The surface this binder covers runs across a stretch of strand and loop and onto the neighboring helices of a putative pre-16S rRNA nuclease from Oceanospirillales. The binder is a helical miniprotein of 92 residues. All structures and effects described here are predictions, and none rests on a binding measurement.

Target sequence: MSDLYLAFDYGLTRIGVATGQTLTRTASPLTVLKARNGTPNWEHIGALISEWQPAALVVGLPINMDGSDNPITVRARKFAKRLHGRFHLTAHLVDERLSTQEARGLTARHGTDIEHDGALDTAAACVILNQFLQHAP

Starting binder: MSRFELLTPELLAEVEAVVDDPKSYTPREIEEAVEEVVLRLLRSAEDGAFAEALIERSQRDAFRRGPGGAVEARLDVLRALLREARAARRRQ

Modelled complex:
């Protein structure tokens, strides 16, 4: 009945991960992955996919405010393609242009743990997934 | 109509089993238990506000726990449900 998703806030050194599903249309923090110059540990991503069995994946697309790509945008698109190729799941792209400000608001609204390691990264992933869930079937 | 009427004894026993020994269940199985509870609460005319409170509590607890806390946040939802269901039965 409900579909579960994993969402990624892609970065060159850290990738925030969130989980959520269509029954409640809410996202929650899952973990932060390390990356070395944009390359994650693909085995760790595979383990998350095996444990949570998502129907599809979601990747934030960090476009410039004017709608143009920057170098991180290009890498995020490539990351989504690699997810699709390695795991055979659709990797949806979601526009991130206001996600950092919304992520800070989200963590403040739900708690005072903004200071723990990875709070902003996982909150950003939650904003990405919330945007996706608003339009998912 | 009584609160929690769609939470059958069988479902509550399954929730108790998950809460009592969570390491015997995968993250997906724990998520499924939460989904079943929420679905039944949303189907009941009497329990919608409680369902919404459980969803908000789960999200808040997940943010408070941060990375690595997603499963424990789900378990806290199931624990809160059991407390409220037991309290409701005592009032009957």
């Amino acid at each position: 009945m409900s579909d579960l998703y994993l969402a990624f806030d892609y970065g060159l050194t850290r990738i925030g991960v969130a989980t959520g599903q269509t029954l409640t249309r809410t996202a929650s923090p899952l973990t932060v992955l390390k990356a070395r110059n944009g390359t994650p540990n693909w085995e760790h991503i595979g383990a998350l996919i095996s444990e949570w069995q998502p129907a599809a994946l979601v990747v934030g697309l960090p476009i410039n405010m004017d709608g143009s790509d920057n170098p991180i945008t290009v890498r995020a698109r490539k990351f989504a393609k690699r997810l699709h190729g390695r795991f055979h799941l659709t990797a949806h792209l979601v526009d991130e242009r206001l996600s950092t400000q919304e992520a800070r608001g989200l963590t403040a609204r739900h708690g005072t743990d903004i200071e723990h390691d990875g709070a902003l990264d996982t909150a950003a992933a939650c904003v990405i997934l919330n945007q996706f869930l608003q339009h998912a079937p | 109509m009584s609160r929690f009427e769609l939470l059958t004894p069988e479902l509550l026993a399954e929730v108790e089993a998950v809460v009592d020994d969570p390491k015997s269940y995968t993250p997906r199985e724990i998520e499924e238990a939460v989904e079943e509870v929420v679905l039944r609460l949303l189907r009941s005319a009497e329990d919608g506000a409680f369902a919404e409170a459980l969803i908000e509590r789960s999200q808040r607890d997940a943010f408070r726990r941060g990375p690595g806390g997603a499963v424990e946040a789900r378990l806290d939802v199931l624990r809160a449900l059991l407390r409220e269901a037991r309290a409701a039965r005592r009032r009957q």

Each variant is made from, and compared with, the best design so far, called the parent sequence. Mutations are always in the binder.

Val38, in the binder's second helix, rests against target Leu23, while Arg57, in the third, has no steady contact. Is Val38Ile/Arg57Ala worth synthesizing, judged by predicted affinity?

Likely yes: it is predicted to bind better and becomes the parent sequence. Ile38 still meets target Leu23, and Ala57 makes no lasting contact. The extra carbon of isoleucine may cover the leucine more fully, but the two mutations cannot be credited separately.

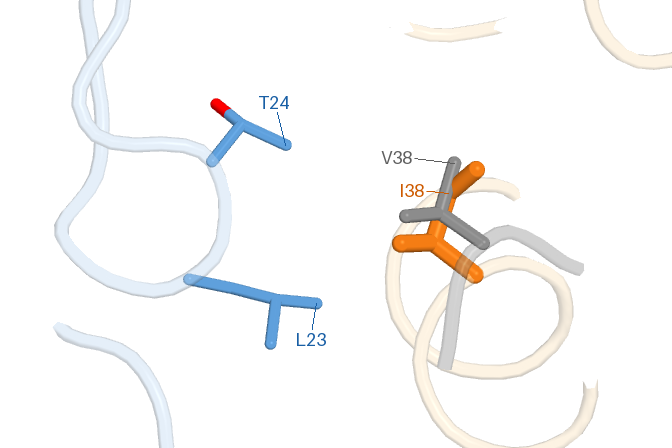
Val38Ile beside target Leu23 and Thr24, with the old side chain gray, the new one orange and target residues blue. The close-ups each come from a single predicted structure, whose polar contacts are dashed; only those that persist from model to model count as bonds in the text.

Arg74, in the binder's fourth helix, hydrogen-bonds to target Ser28. Is the Arg74Val version predicted to be a better binder than the parent?

No, it is predicted to be far poorer, and no reliable binding arrangement emerges. Valine is short and has no side-chain hydrogen-bond donor, so losing the link to the serine is a plausible cause.

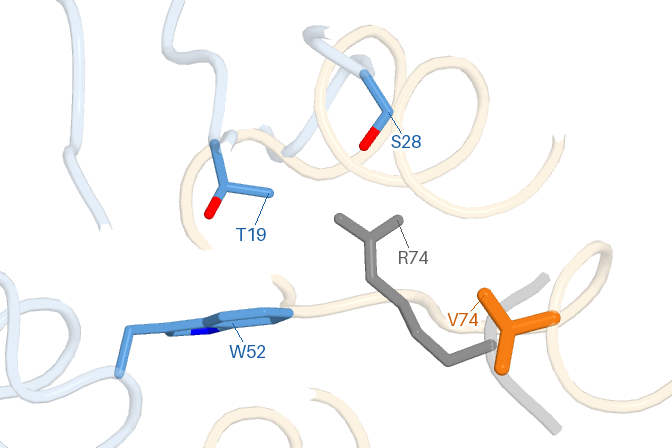
Arg74Val, overlaid on the parent's pose, with target Thr19, Ser28 and Trp52.

Ile38 lies against target Leu23, and Ala70, in the fourth helix, against target Trp52. Were the binder to carry Ile38Leu/Ala70Ser, how would it fare?

Likely much worse than the parent. Leu38 only grazes target Leu23 and Thr24, Ser70 only brushes the area around target Trp52, and the bond from binder Arg74 to target Ser28 disappears. Leucine's different branching could fit poorly, or serine's hydroxyl could be unwelcome on a largely nonpolar patch.

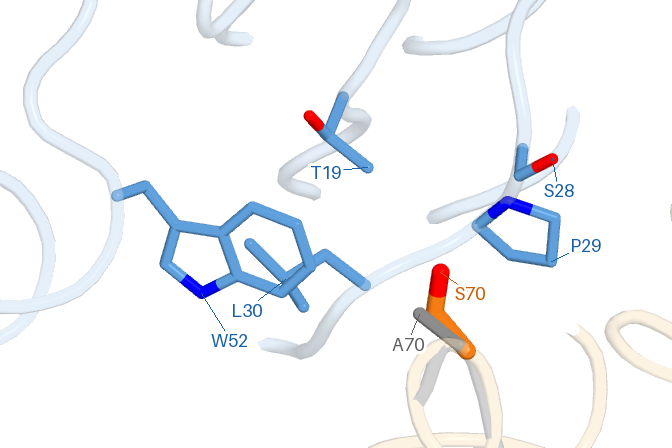
Ala70Ser with target Thr19, Ser28, Pro29, Leu30 and Trp52.

Pro27, in the second helix, sits against target Glu51 and Trp52. Gln59, in the third, contacts target Thr26 and His110 and hydrogen-bonds to the backbone of target Ala27. Would Pro27Arg/Gln59Asn be worth making?

No, it is expected to bind far worse, and the model cannot place it with confidence. Arginine replaces a compact ring with a long charged chain, while asparagine shortens the amide's reach. Either could be responsible.

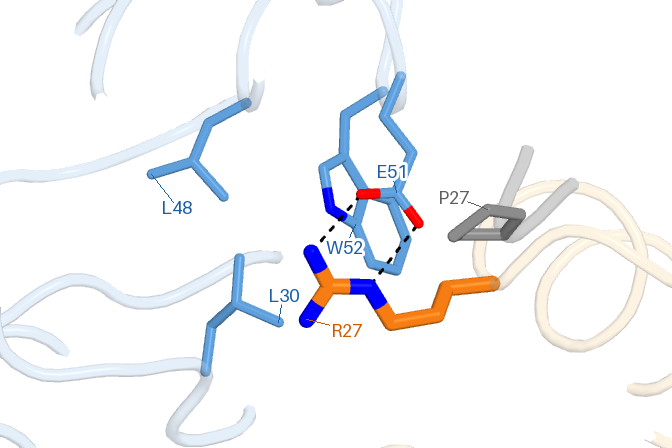
Pro27Arg with target Leu30, Leu48, Glu51 and Trp52.

Ala70 touches target Trp52 with its lone methyl group. Is Ala70Val expected to make a better binder than the parent?

Yes, it is predicted to be far better, and it becomes the parent sequence. Val70 contacts both Leu30 and Trp52 of the target, and binder Ala62 now settles against target Pro29. Valine probably fills nonpolar space that alanine leaves partly empty.

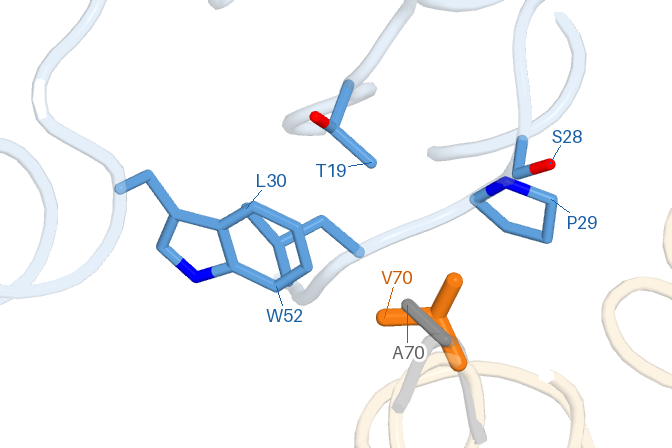
Ala70Val with target Thr19, Ser28, Pro29, Leu30 and Trp52.

Leu39, in the second helix, leans on target Leu23, and Gln59 on target Thr26 and His110. How would a binder carrying Leu39Glu/Gln59Glu fare?

Likely far worse than the parent. Glu39 keeps its contact with target Leu23, but Glu59 only skims its former partners, and binder Glu35 loses a hydrogen bond to target Ser2. Both mutations add negative charge, and this variant alone cannot show which is costly.

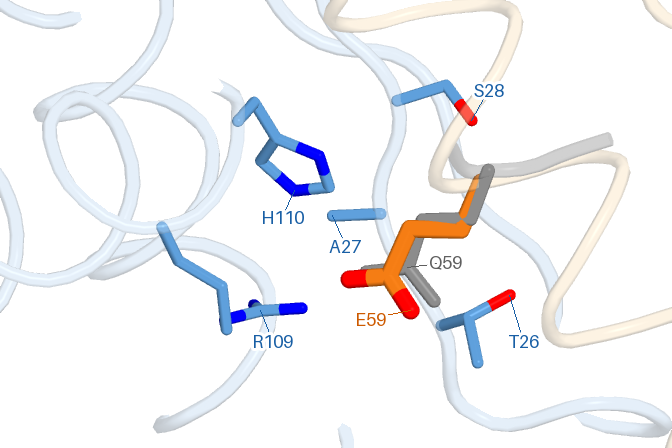
Gln59Glu with target Thr26, Ala27, Ser28, Arg109 and His110.

Pro27 contacts target Glu51 and Trp52, and Ile55, in the third helix, contacts target Thr24. If the goal is higher predicted affinity, is Pro27Phe/Ile55Asn worth synthesizing?

No, it is predicted to bind much worse. The binder adopts a different pose, with Phe27 against target Glu96, Ser99 and Arg104, and Asn55 without a steady partner. A bulky ring may not fit the proline's place, or the lost isoleucine packing may loosen the original arrangement.

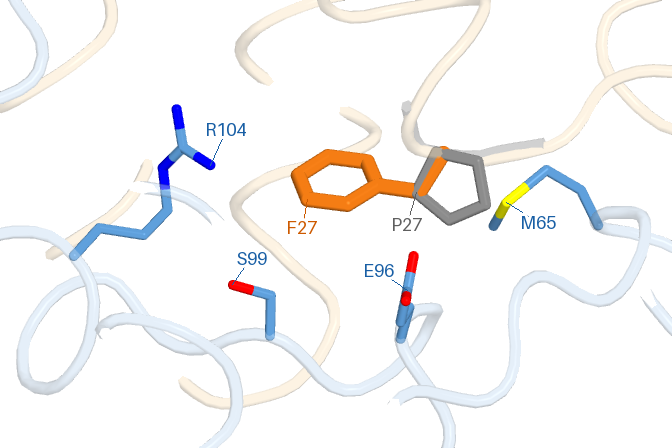
Pro27Phe with target Met65, Glu96, Ser99 and Arg104, the parent binder overlaid on the variant's pose.

Glu31, in the second helix, lies across target Leu4 and Trp52. Gly68, in the loop before the fourth helix, forms a backbone-to-backbone hydrogen bond with target Leu30. Is the Glu31Asn/Gly68Pro version better than the parent?

No, it is predicted to be much poorer. Asn31 keeps target Trp52 and bonds to target Gln21 but gives up Leu4. Pro68 loses the backbone bond, and nearby binder residues lose their holds on target His116 and Gly118. Proline lacks a backbone NH and restricts loop shape, making it the likelier culprit, though it is not tested alone.

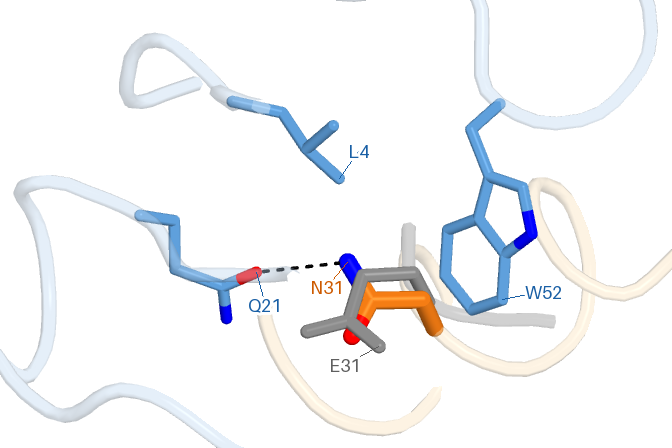
Glu31Asn with target Leu4, Gln21 and Trp52.

Phe63, in the third helix, nestles among target Pro29, Leu106, His110, Ala123 and Cys126, its backbone bonding to target Thr112. Arg74 bonds to target Ser28. Were the binder to carry Phe63Tyr/Arg74Ser, how would it compare?

Likely far worse, with no dependable pose. Tyrosine's hydroxyl might crowd a mostly nonpolar pocket. However, replacing Arg74 alone has already had the same predicted effect, so the tyrosine need not be at fault.

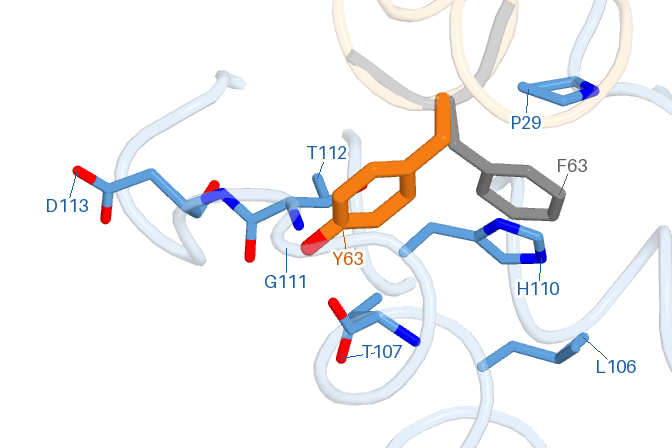
Phe63Tyr, overlaid on the parent's pose, with target Pro29, Leu106, Thr107 and His110 through Asp113.

Arg3, in a loop at the start of the binder, has no steady contact with the target. Is Arg3Ile worth making?

No, it is predicted to bind worse. Ile3 also makes no lasting contact, although the backbone bond between binder Phe63 and target Thr112 is lost. The contacts do not explain how this distant position acts.

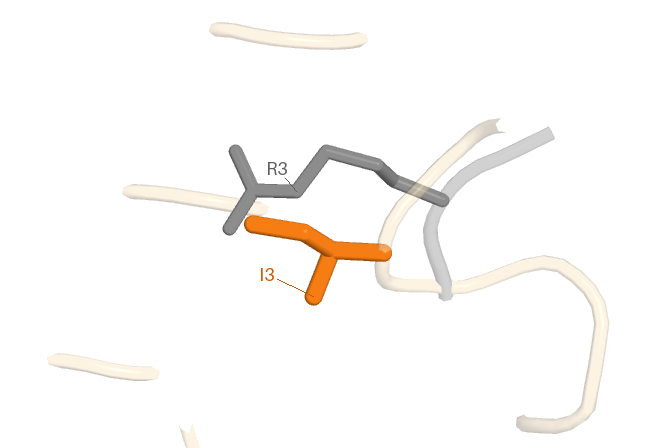
Arg3Ile, with no target residue close enough to be drawn.

Leu39 rests on target Leu23. Is Leu39Glu on its own expected to give a better binder?

No, the two are predicted to be on par, and the parent stays. Glu39 still contacts the leucine, presumably through its methylene groups, while binder Ala62 slips off target Pro29. This tolerance points to Gln59Glu as the main cost in the earlier pair, perhaps because that site suits a neutral amide better than a charge.

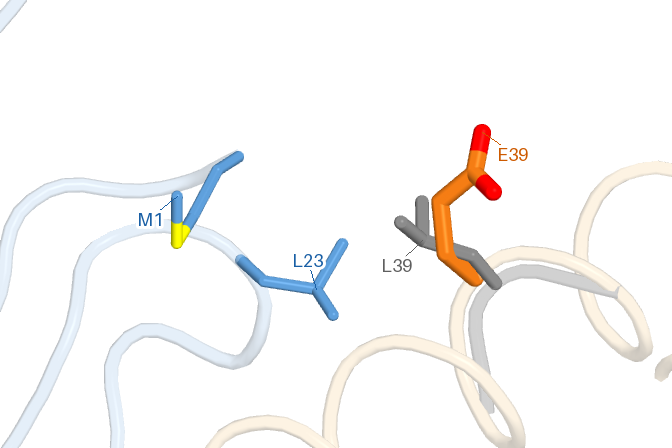
Leu39Glu with target Met1 and Leu23.

Pro67, in the loop before the fourth helix, touches target Thr31, Val32, Gly118 and Thr122. How would the binder fare with Pro67Val?

Likely on par with the parent, which is kept. Of those partners Val67 retains only Thr31, and the backbone bond from binder Arg64 to target His116 goes too. These contacts apparently add little, or valine compensates in a way they do not reveal.

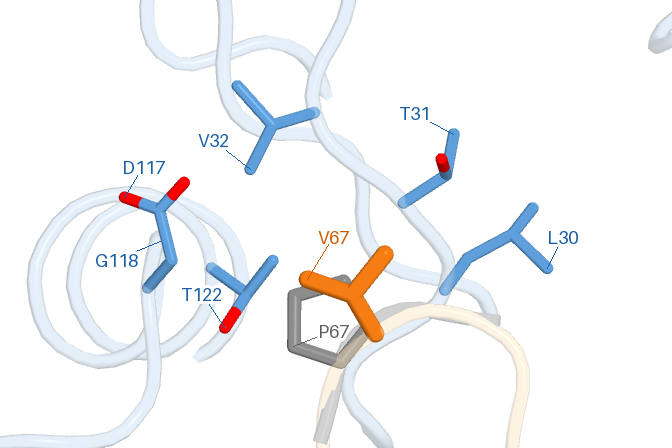
Pro67Val with target Leu30, Thr31, Val32, Asp117, Gly118 and Thr122.

Arg28, in the second helix, lies against target Trp52 and Gln53 and makes a backbone-to-backbone bond with target Glu51. Would synthesizing Arg28Lys be worthwhile?

No, its computed binding is far worse. Lys28 keeps all those contacts and adds a hydrogen bond to target Gln53, while binder Ala62 leaves target Pro29, so the contacts hardly explain the drop. Arginine's flat guanidinium group may suit the tryptophan's surroundings better than lysine's amine.

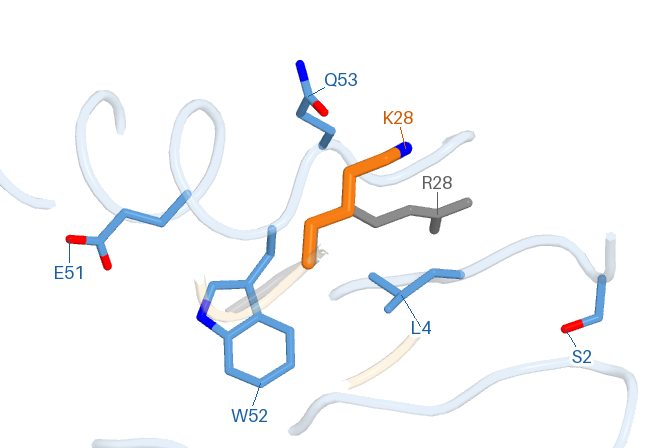
Arg28Lys with target Ser2, Leu4, Glu51, Trp52 and Gln53.

Phe63 occupies the pocket lined by target Pro29, Leu106, His110, Ala123 and Cys126. Is the Phe63Asp version predicted to be a better binder?

No, it is predicted to be far poorer. Asp63 touches and hydrogen-bonds to target His110 but abandons the rest of the pocket. Binder Val70 gains target Thr19 and Ser28, while binder Ala62 and Arg64 lose their partners. A small charged group probably cannot replace the nonpolar surface the ring buries.

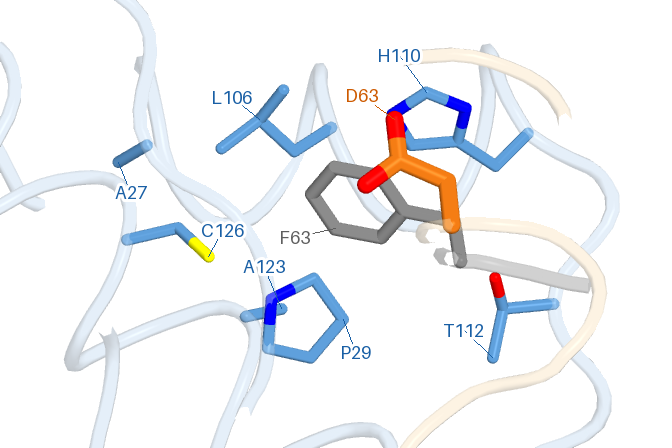
Phe63Asp with target Ala27, Pro29, Leu106, His110, Thr112, Ala123 and Cys126.

In the second helix, Glu36 just grazes target Met1, and Leu39 meets target Leu23. Were the binder to carry Glu36Asp/Leu39Phe, how would it fare?

Likely on par with the parent, which again stays. Asp36 has no steady contact, Phe39 reaches both Met1 and Leu23 of the target, and binder Ala62 and Arg64 lose their contacts. Position 39 seems to lie at a forgiving edge of the interface.

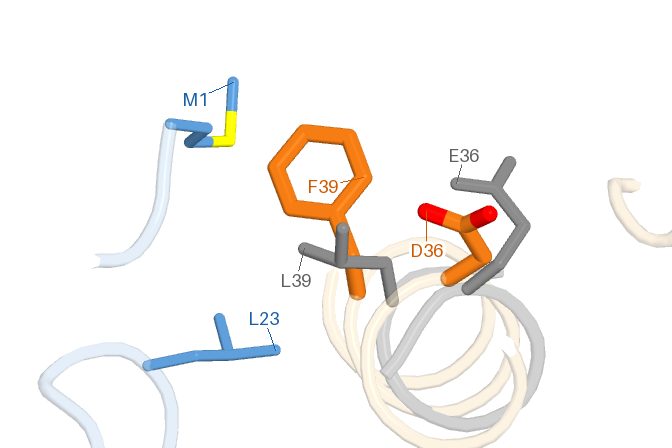
Glu36Asp/Leu39Phe with target Met1 and Leu23.

Ala57 has no steady partner, and Val70 sits against target Leu30 and Trp52. Is Ala57Arg/Val70Ala worth synthesizing?

No, it is expected to bind much worse. Arg57 makes no lasting contact. Ala70 still reaches the same two residues, but binder Ala62 leaves target Pro29 and binder Phe63 loses its bond to target Thr112. Since Ala70Val alone gives a large predicted gain, undoing it probably accounts for most of the loss.

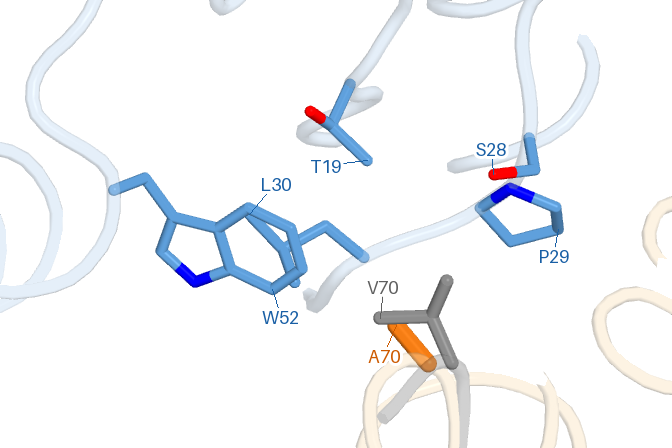
Val70Ala with target Thr19, Ser28, Pro29, Leu30 and Trp52.

The best design overall carries Val38Ile/Arg57Ala/Ala70Val. It is predicted to bind far better than the starting binder, with a confidently modelled interface.

Final binder: MSRFELLTPELLAEVEAVVDDPKSYTPREIEEAVEEVILRLLRSAEDGAFAEALIEASQRDAFRRGPGGVVEARLDVLRALLREARAARRRQ

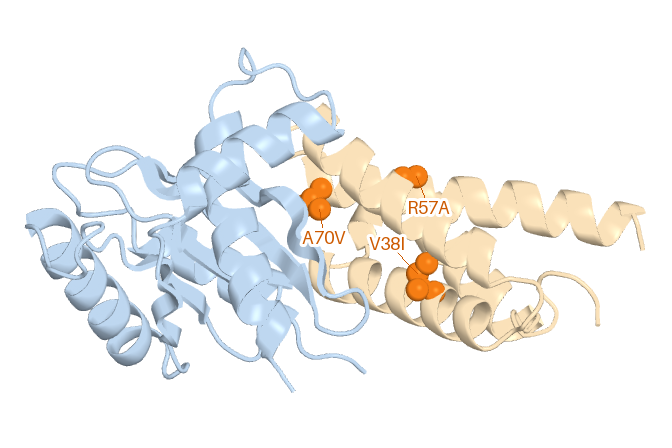
The whole final complex, with the target pale blue, the binder pale orange and side chains that differ from the start as orange spheres.

For this target, the predictions favor well-fitted nonpolar side chains at two sites: valine at binder position 70, against target Leu30 and Trp52, and phenylalanine at 63, in the pocket around target Pro29 and Leu106. They also favor arginine at 74, bonding to target Ser28, arginine at 28, beside target Trp52, and neutral glutamine at 59, near target His110. Binder Ile38, Pro27, Glu31, Ile55 and Gly68 are sensible to keep, although the evidence for each comes from paired mutations.

Binder positions 39 and 67 tolerate the substitutions tried, without predicted gain. The predictions argue against an acidic residue at 59 or 63, a smaller one at 70, short side chains at 74 and lysine at 28, and even Arg3, away from the interface, is better kept than exchanged for isoleucine.